Side-chain edits in a nanobody designed against a Nitrospina Rieske protein

The target is a Rieske domain-containing protein from Nitrospina sp.

Target sequence: MPEHIVGKTSDIDEGTGKTFTIEGQTIAVFNKSGEIFAIEDTCKHKGGSLGEGELDGDTITCPLHGWQYNITNGECLMNPQVKIKNFPVKVENGEISVEV

Starting nanobody, numbered sequentially along the chain as is the target: EVQLVESGGGLVQAGGSLRLSCAASGSSGERLILRWYRQAPGKQRELVASIFRRGKTRYVDSVKGRFTISRDNAENTLYLQMNSLKPEDTAVYYCWDVEGEPPPPSYWGQGTQVTVSS

In silico complex, binder last:
């Protein structure tokens, strides 16, 4: 599976996320206390950008209507039947790689 | 039932400032996202700014750098500091409490009028 360098951990402040486009797919990447997580950026409710939401622990809140997802596994807190993809992440020498 | 009461509007000269307040009463969910909207005469209501429970903010481009949204969770109060006001900011301003699921019913308050003269 191809790995894509998206940037450095220093580019994403602790407790925040950023959206990246990798091979036409939007991916939200989060820095939680130095750990890096990656999930699909597009909220399943109405398409809000999760990378622009608010991170609180493992929970990201979508900015459109407040749907919440667990960034470690992609599970929706509002509807347990809904899950978005989560992606493997490597951090080497401060560089973040995402396997899409 | 939740009630939202906006205040702090008024008439100001262009370049002036106003601070709007929104007091929420009644029981509501976690108040994950609070918002200010505005509606100018003959136009649709539009989003101005949002603030999440922990304080992250978002703004529409036309107000970035001029408006600051804030919240006091202990007093259930939302604020909008509006600086460098322009005639285009003239509108009735409304606050809104966005809940998760299911989408909440609309709880528009009376609004507060802001009029910016040139």
């Amino acid at each position: 599976m191809p790995e894509h360098i998206v940037g450095k951990t220093s580019d994403i402040d602790e407790g925040t996320g950023k959206t990246f486009t990798i091979e036409g797919q939007t991916i939200a990447v989060f820095n939680k206390s130095g750990e890096i997580f990656a999930i699909e950026d597009t909220c399943k409710h109405k398409g809000g950008s999760l990378g622009e939401g608010e991170l609180d622990g493992d929970t990201i809140t979508c900015p459109l209507h407040g749907w919440q997802y667990n960034i470690t596994n992609g599970e929706c807190l509002m509807n347990p039947q809904v899950k978005i993809k989560n992606f493997p992440v490597k951090v080497e020498n401060g560089e973040i790689s995402v396997e899409v | 039932e939740v009630q939202l009461v906006e205040s702090g509007g008024g008439l100001v000269q262009a370049g002036g400032s106003l601070r709007l307040s929104c007091a929420a009463s009644g029981s509501s969910g976690e108040r994950l996202i609070l918002r200010w909207y505005r509606q100018a005469p003959g136009k649709q209501r539009e989003l101005v700014a949002s603030i999440f429970r922990r304080g992250k903010t978002r703004y529409v481009d036309s107000v970035k750098g001029r408006f600051t949204i804030s919240r006091d969770n202990a007093e259930n109060t939302l604020y909008l500091q509006m600086n460098s006001l322009k005639p285009e900011d003239t509108a009735v301003y409304y606050c809104w409490d966005v809940e998760g699921e299911p989408p909440p019913p609309s709880y528009w308050g009376q609004g507060t009028q802001v009029t910016v003269s040139s």

All structures and changes in binding described here are computed predictions, not measurements.

1. The R35H mutant is set against the parent sequence (the best design so far, here the starting nanobody), and its predicted binding is far inferior. In the parent, Arg35 of the binder hydrogen-bonds to the backbone of target Pro63 and Leu64. With histidine there, the binder cannot be placed reliably on the target. The shorter, stiffer side chain probably cannot present a donor to that backbone as arginine does. Arg35 is retained.

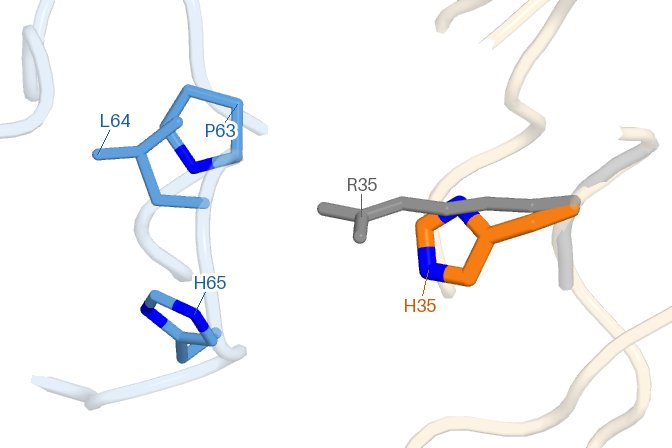
Close-up of R35H overlaid on the parent's pose near target Pro63, Leu64 and His65, with the old side chain gray, the new one orange and target residues blue. Dashes in these pictures mark polar contacts in a single prediction; only those that persist from model to model count as bonds in the text.

2. The L32V+F52H mutant is predicted to be a much worse binder than the parent sequence. In the parent, CDR1 residue Leu32 rests on target Gln68, while CDR2 residue Phe52 covers target Gly53, Glu54, Thr61 and Pro63. The mutant has no dependable bound arrangement. Both edits reduce nonpolar surface, a plausible cause, but their effects cannot be separated. Neither is kept.

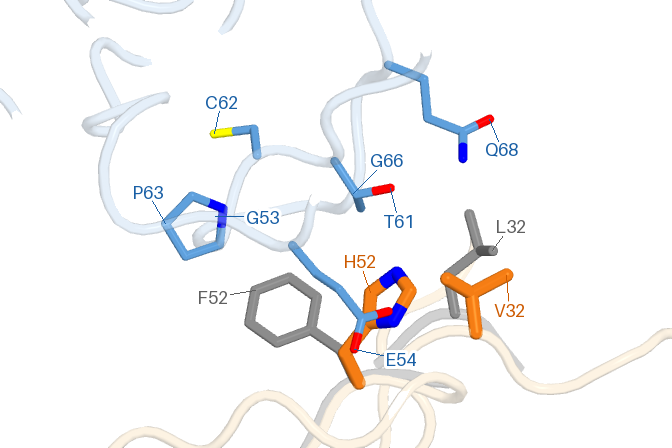
Close-up of L32V+F52H overlaid on the parent's pose, with target Gly53, Glu54, Thr61, Pro63 and Gln68.

3. R54L leaves the binder's modelled hold on the target about as it was. Arg54 in CDR2 lies against target Glu54 and Asp56, forms a salt bridge with Asp56, and hydrogen-bonds to Glu54 through its own backbone. Leucine preserves the packing and the backbone bond but gives up the salt bridge, while binder Leu32 gains contact with target Thr61. The charge therefore seems dispensable when an aliphatic side chain takes its place. The parent sequence is unchanged.

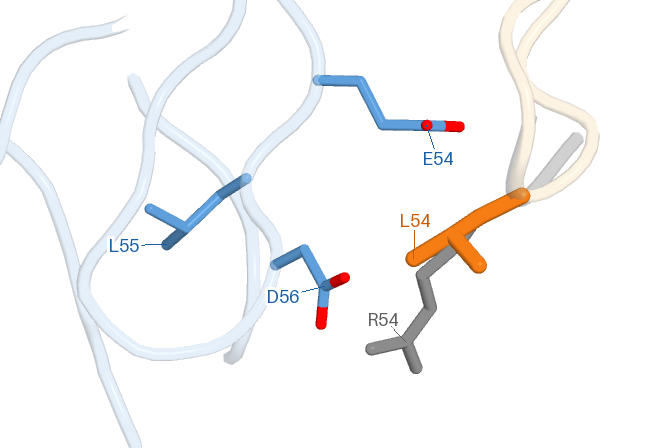
Close-up of R54L beside target Glu54, Leu55 and Asp56.

4. For R35K+P104N, predicted affinity is improved. Lys35 makes the same hydrogen bonds as arginine to the backbone of target Pro63 and Leu64, as suits another long, flexible, cationic donor. Position 104 in CDR3 has no persistent contact with the target as either proline or asparagine, and binder Ile33 newly touches target Gly66. These small differences do not show which edit is responsible. Both are carried forward in the new parent sequence.

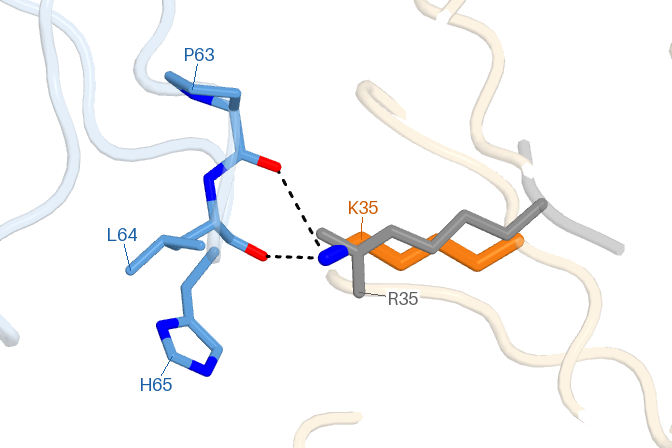
Close-up of R35K with target Pro63, Leu64 and His65.

5. When the F52L mutant is compared with the parent sequence, its computed binding is far inferior. The binder's Phe52 spans target Gly53, Glu54, Thr61 and Pro63, whereas the leucine mutant yields no credible complex. Hydrophobicity alone is evidently insufficient. A flat ring probably fits over the glycine and proline in a way that a branched side chain cannot. Phe52 stays.

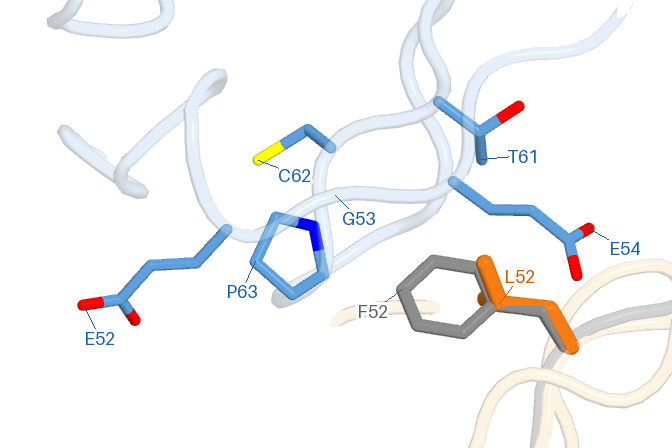
Close-up of F52L overlaid on the parent's pose, with target Gly53, Glu54, Thr61 and Pro63.

6. The R54Y mutant is expected to bind the target much less well than the parent sequence. The binder's Arg54 packs along target Glu54 and pairs with Asp56, but with tyrosine the binding geometry becomes uncertain. Loss of the salt bridge is an unlikely explanation by itself, since leucine is tolerated in the starting nanobody. The bulky, rigid ring may instead be hard to fit beside these acidic residues. The edit is discarded.

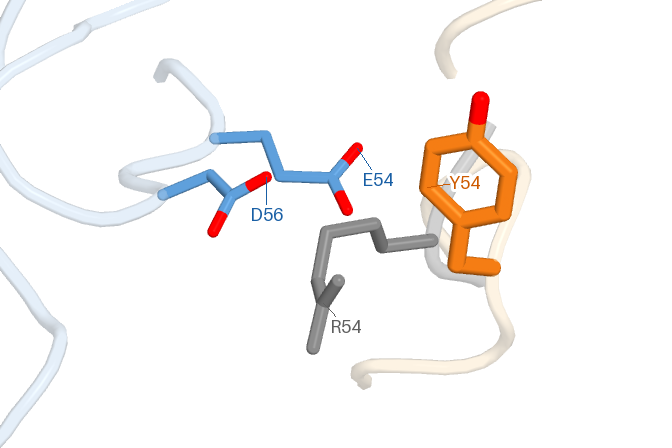
Close-up of R54Y with target Glu54 and Asp56.

7. G100P makes the predicted hold on the target tighter. Gly100 in CDR3 has no lasting target contact, whereas proline rests against target Met78. Further along the loop, binder Asn104 now packs against target His45 and hydrogen-bonds to Trp67, although binder Ile33 loses contact with target Thr61 and Gly66. Proline offers a nonpolar ring to the methionine and restricts the backbone, which may hold CDR3 in a shape that brings Asn104 to the surface. This mutant becomes the parent sequence.

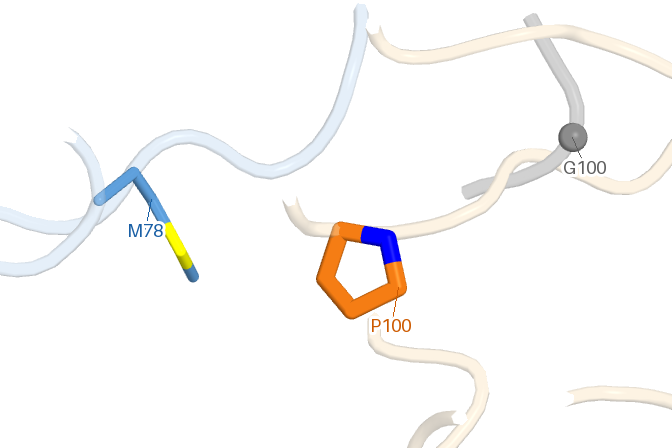
Close-up of G100P and target Met78, with the parent binder overlaid on the new pose.

8. With G55P+P102L, predicted affinity is severely compromised. In the parent, the backbone of binder Gly55 hydrogen-bonds to target Glu54, and binder Pro102 lies against target Met78. No reliable pose emerges for the mutant. Proline at 55 lacks an amide hydrogen and constrains the CDR2 backbone, while leucine at 102 removes a constraint from CDR3. Either could account for the result, and neither is adopted.

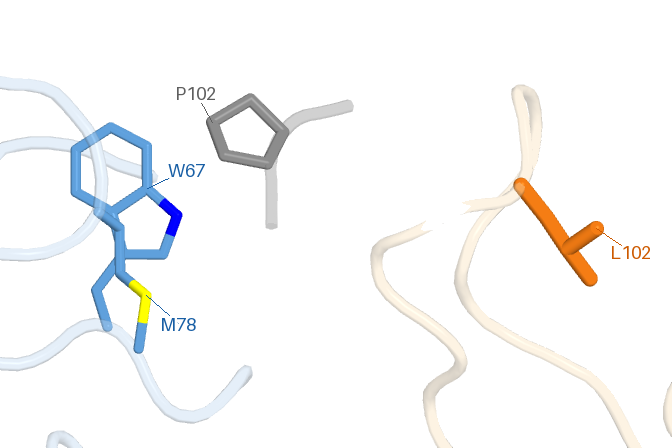
Close-up of P102L overlaid on the parent's pose, with target Trp67 and Met78.

9. Set against the parent sequence, the L32R+P100S mutant shows far inferior predicted binding. The edits replace the binder's Leu32, which contacts target Gln68, and its Pro100, which contacts target Met78. The mutant cannot be positioned on the target with confidence. Two nonpolar residues become polar at once and CDR3 presumably loosens, so the loss cannot be assigned to one edit. The parent is retained.

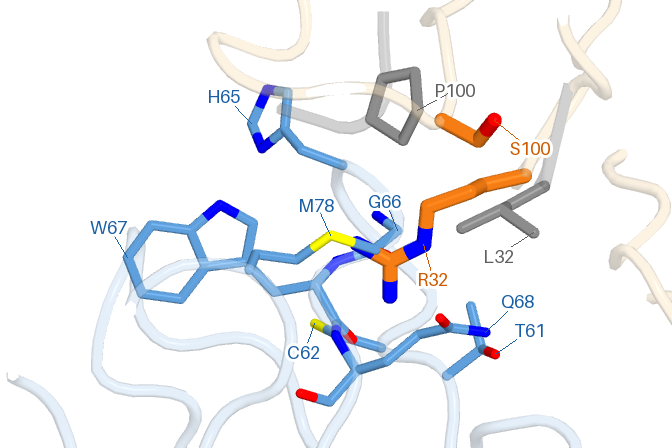
Close-up of L32R+P100S overlaid on the parent's pose, with target Thr61, Trp67, Gln68 and Met78.

10. The P100R mutant is modelled as a worse binder than the parent sequence. Unlike proline, Arg100 finds no steady partner on the target, so the contact with Met78 disappears. Binder Asn104 also leaves target His45 and Trp67, and binder Trp96 leaves target His65. Binder Glu101 now packs against and hydrogen-bonds to His65, but this does not compensate. Such scattered changes suggest that the loop rearranges without its proline, which is therefore kept.

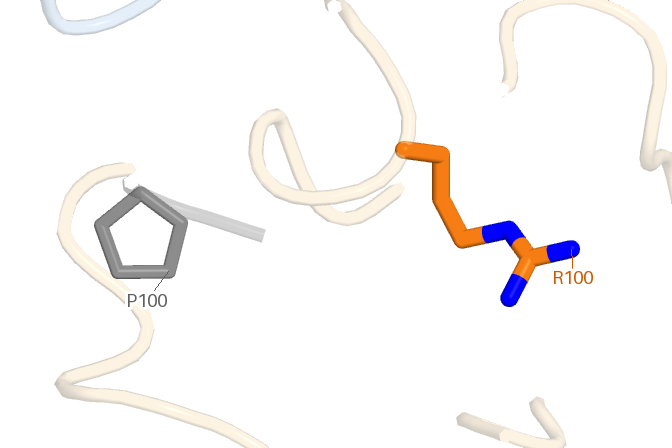
Close-up of P100R, with the parent binder overlaid on the new pose.

11. P100Y leaves the computed hold on the target much looser. Tyrosine could in principle pack against a methionine, yet it does not take over proline's contact with target Met78 or settle anywhere else on the target. Again binder Trp96 loses target His65 and binder Asn104 loses target His45 and Trp67, while binder Glu101 moves against His65. The similar pattern with two unlike side chains supports a role for proline in shaping CDR3. Pro100 remains.

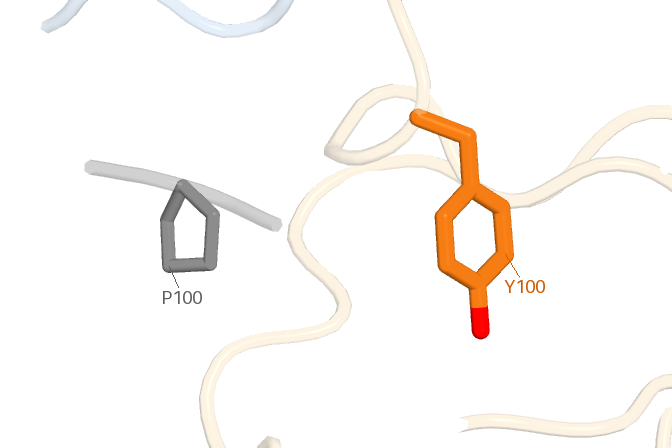
Close-up of P100Y, with the parent binder overlaid on the new pose.

12. Predicted affinity for N104D is greatly compromised. The binder's Asn104 packs against target His45 and hydrogen-bonds to Trp67. Aspartate sustains neither interaction, and binder Trp96 also loses its contact with target His65. The two side chains are almost the same size, so the likely cause is the loss of the amide donor or the cost of bringing a negative charge into this site. The edit is not kept.

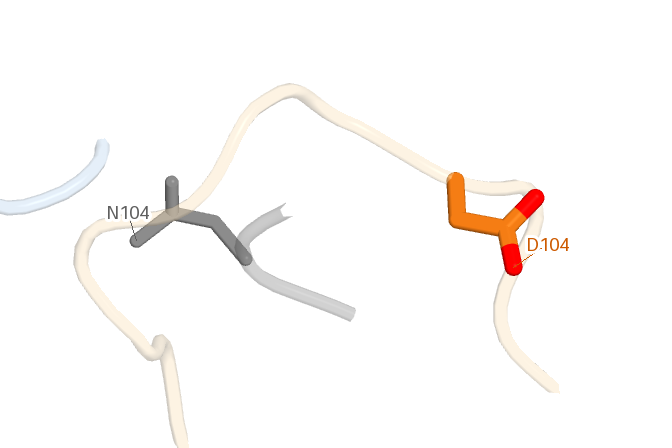
Close-up of N104D, with the parent binder overlaid on the new pose.

13. The F52Y mutant, compared with the parent sequence, is far inferior in modelled binding. Tyrosine covers the same target residues as phenylalanine, namely Gly53, Glu54, Thr61 and Pro63, and the only contact lost is that of binder Arg58 with Pro63. The added hydroxyl may crowd the site or be poorly satisfied there, but the contacts do not explain so large a drop. The parent keeps Phe52.

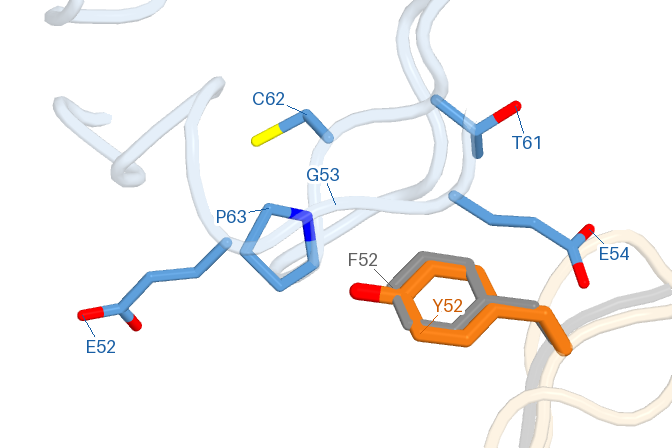
Close-up of F52Y with target Gly53, Glu54, Thr61 and Pro63.

14. The E101T mutant is predicted to be a better binder than the parent sequence. Glu101, between the binder's Pro100 and Pro102, has no stable target contact, and threonine only grazes target Met78. So light a touch hardly accounts for the gain. Removing a negative charge near an acidic target may help, as may a β-branched residue that further restricts the loop. Thr101 is carried forward in the new parent sequence.

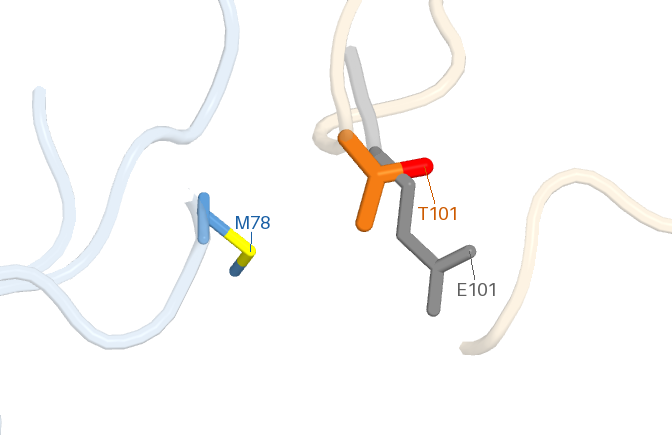
Close-up of E101T beside target Met78.

15. K35Y makes the expected hold on the target much looser. Like lysine, tyrosine hydrogen-bonds to the backbone of target Pro63 and Leu64. Binder Ile33 gains contact with target Thr61, while binder Trp96 loses target His65. Hydrogen bonding alone thus seems not to satisfy position 35. Taken with the histidine mutant, the result suggests a need for positive charge, flexibility or both, which lysine and arginine share. Lys35 is retained.

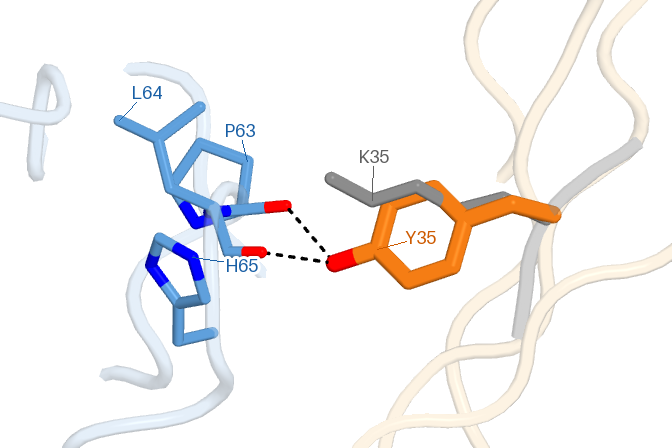
Close-up of K35Y with target Pro63, Leu64 and His65.

16. For G55M, predicted affinity is essentially unaltered. Binder position 55 hydrogen-bonds to target Glu54 through its backbone, and methionine preserves this bond without adding a contact. The side chain appears to be accommodated but unused, so glycine is not strictly required here. With no advantage gained, the parent sequence stands.

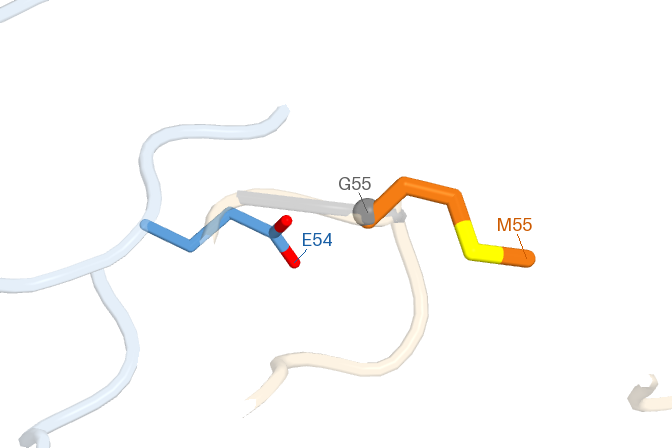
Close-up of G55M beside target Glu54.

17. The F52W+R58K mutant is inferior to the parent sequence in predicted binding. Trp52 keeps the contacts of phenylalanine with target Gly53, Glu54, Thr61 and Pro63 and adds a hydrogen bond to the Thr61 backbone. At binder position 58, arginine's packing against target Pro63 gives way to a salt bridge between lysine and target Glu52. New polar contacts thus do not guarantee a gain. The larger ring or the lost packing may outweigh them, but the two edits are not separated, and neither is kept.

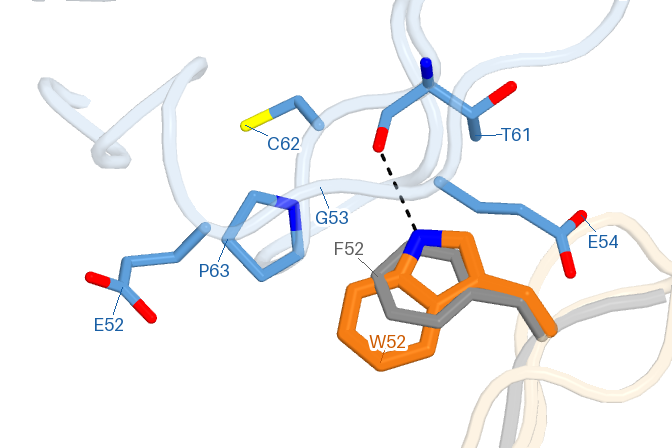
Close-up of F52W with target Gly53, Glu54, Thr61 and Pro63.

18. The F52S+R54H mutant is computed to be a far worse binder than the parent sequence. Serine removes the binder's ring from target Gly53, Glu54, Thr61 and Pro63, and histidine replaces the arginine that pairs with target Asp56. No trustworthy complex is obtained. Given the sensitivity of position 52, serine could be sufficient cause, although the contribution of histidine is unknown. Both edits are dropped.

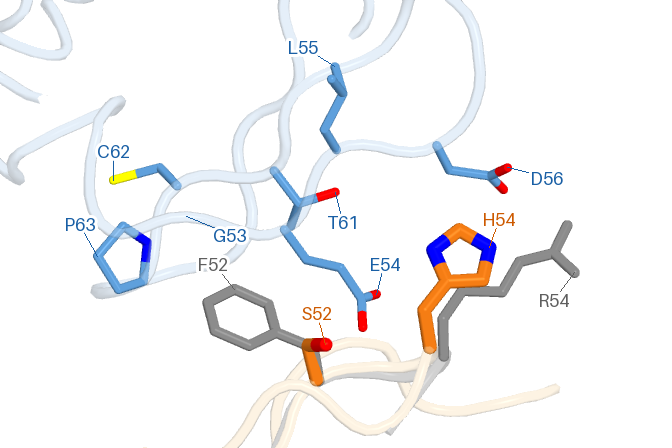
Close-up of F52S+R54H overlaid on the parent's pose, with target Gly53, Glu54, Asp56, Thr61 and Pro63.

19. R54E+G55S leaves the modelled hold on the target far looser. In the parent, both binder positions hydrogen-bond through their backbones to target Glu54, and Arg54 also forms its salt bridge with Asp56. The mutant has no well-defined pose. Glutamate would face two acidic target residues, making repulsion the likelier cause, particularly as position 55 accepts methionine. Serine is not tested alone, however, and the parent sequence is unchanged.

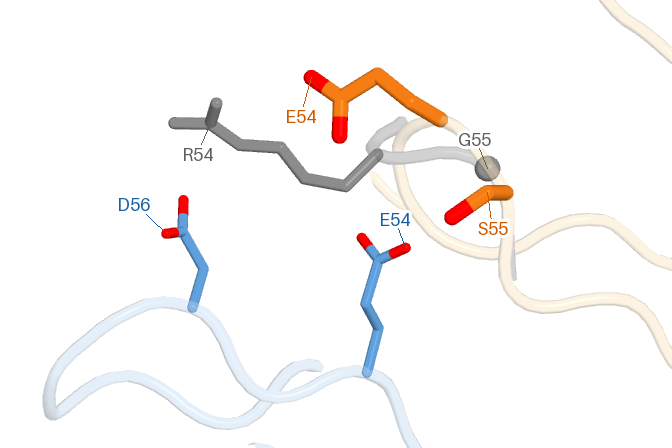
Close-up of R54E+G55S overlaid on the parent's pose, with target Glu54 and Asp56.

The best design overall is R35K+G100P+E101T+P104N. It is predicted to bind far better than the starting nanobody, and its interface is modelled with confidence.

Final sequence: EVQLVESGGGLVQAGGSLRLSCAASGSSGERLILKWYRQAPGKQRELVASIFRRGKTRYVDSVKGRFTISRDNAENTLYLQMNSLKPEDTAVYYCWDVEPTPPNPSYWGQGTQVTVSS

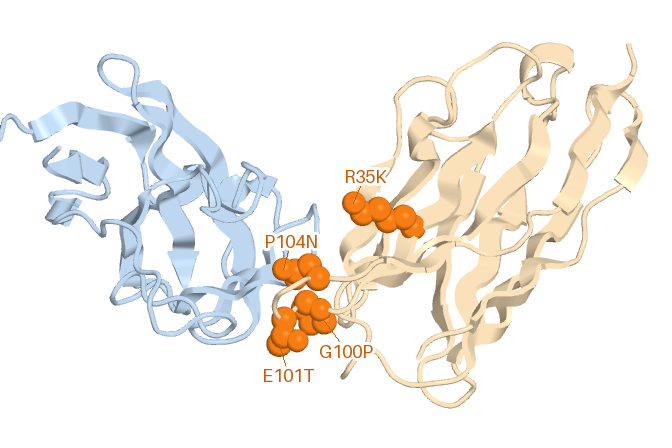
The whole final complex, with the target pale blue, the binder pale orange and the side chains that differ from the start as orange spheres.

The predictions favor a binder that engages the target's Glu52–Asp56 and Thr61–Gln68 stretches together with His45 and Met78. On the CDR2 side, they favor phenylalanine at binder position 52, over target Gly53, Glu54, Thr61 and Pro63. Leucine and tyrosine each fare much worse there. Binder residues 54 to 56 hydrogen-bond to target Glu54 through their backbones, which may explain why leucine at 54 and methionine at 55 are tolerated. Tyrosine at 54 is disfavored, as probably is an acidic residue. Binder position 35 calls for a flexible, cationic donor, lysine or arginine, to meet the backbone of target Pro63 and Leu64, and histidine and tyrosine are poor substitutes. Around these, binder Ile33 and Arg58 pack against target Pro63, and Leu32 against Thr61 and Gln68.

In CDR3, the predictions favor a constrained loop. Binder Pro100 and Pro102 lie against target Met78 and contact Trp67, with threonine preferred to glutamate between them, while binder Trp96 and Val98 rest on target His65. Position 104 is best served, among the residues tried, by the neutral amide of asparagine, which hydrogen-bonds to target His45 and Trp67. The models argue against replacing Pro100, against acidic side chains at 101 and 104, and against assuming that a side chain is equivalent merely because it preserves the same contacts.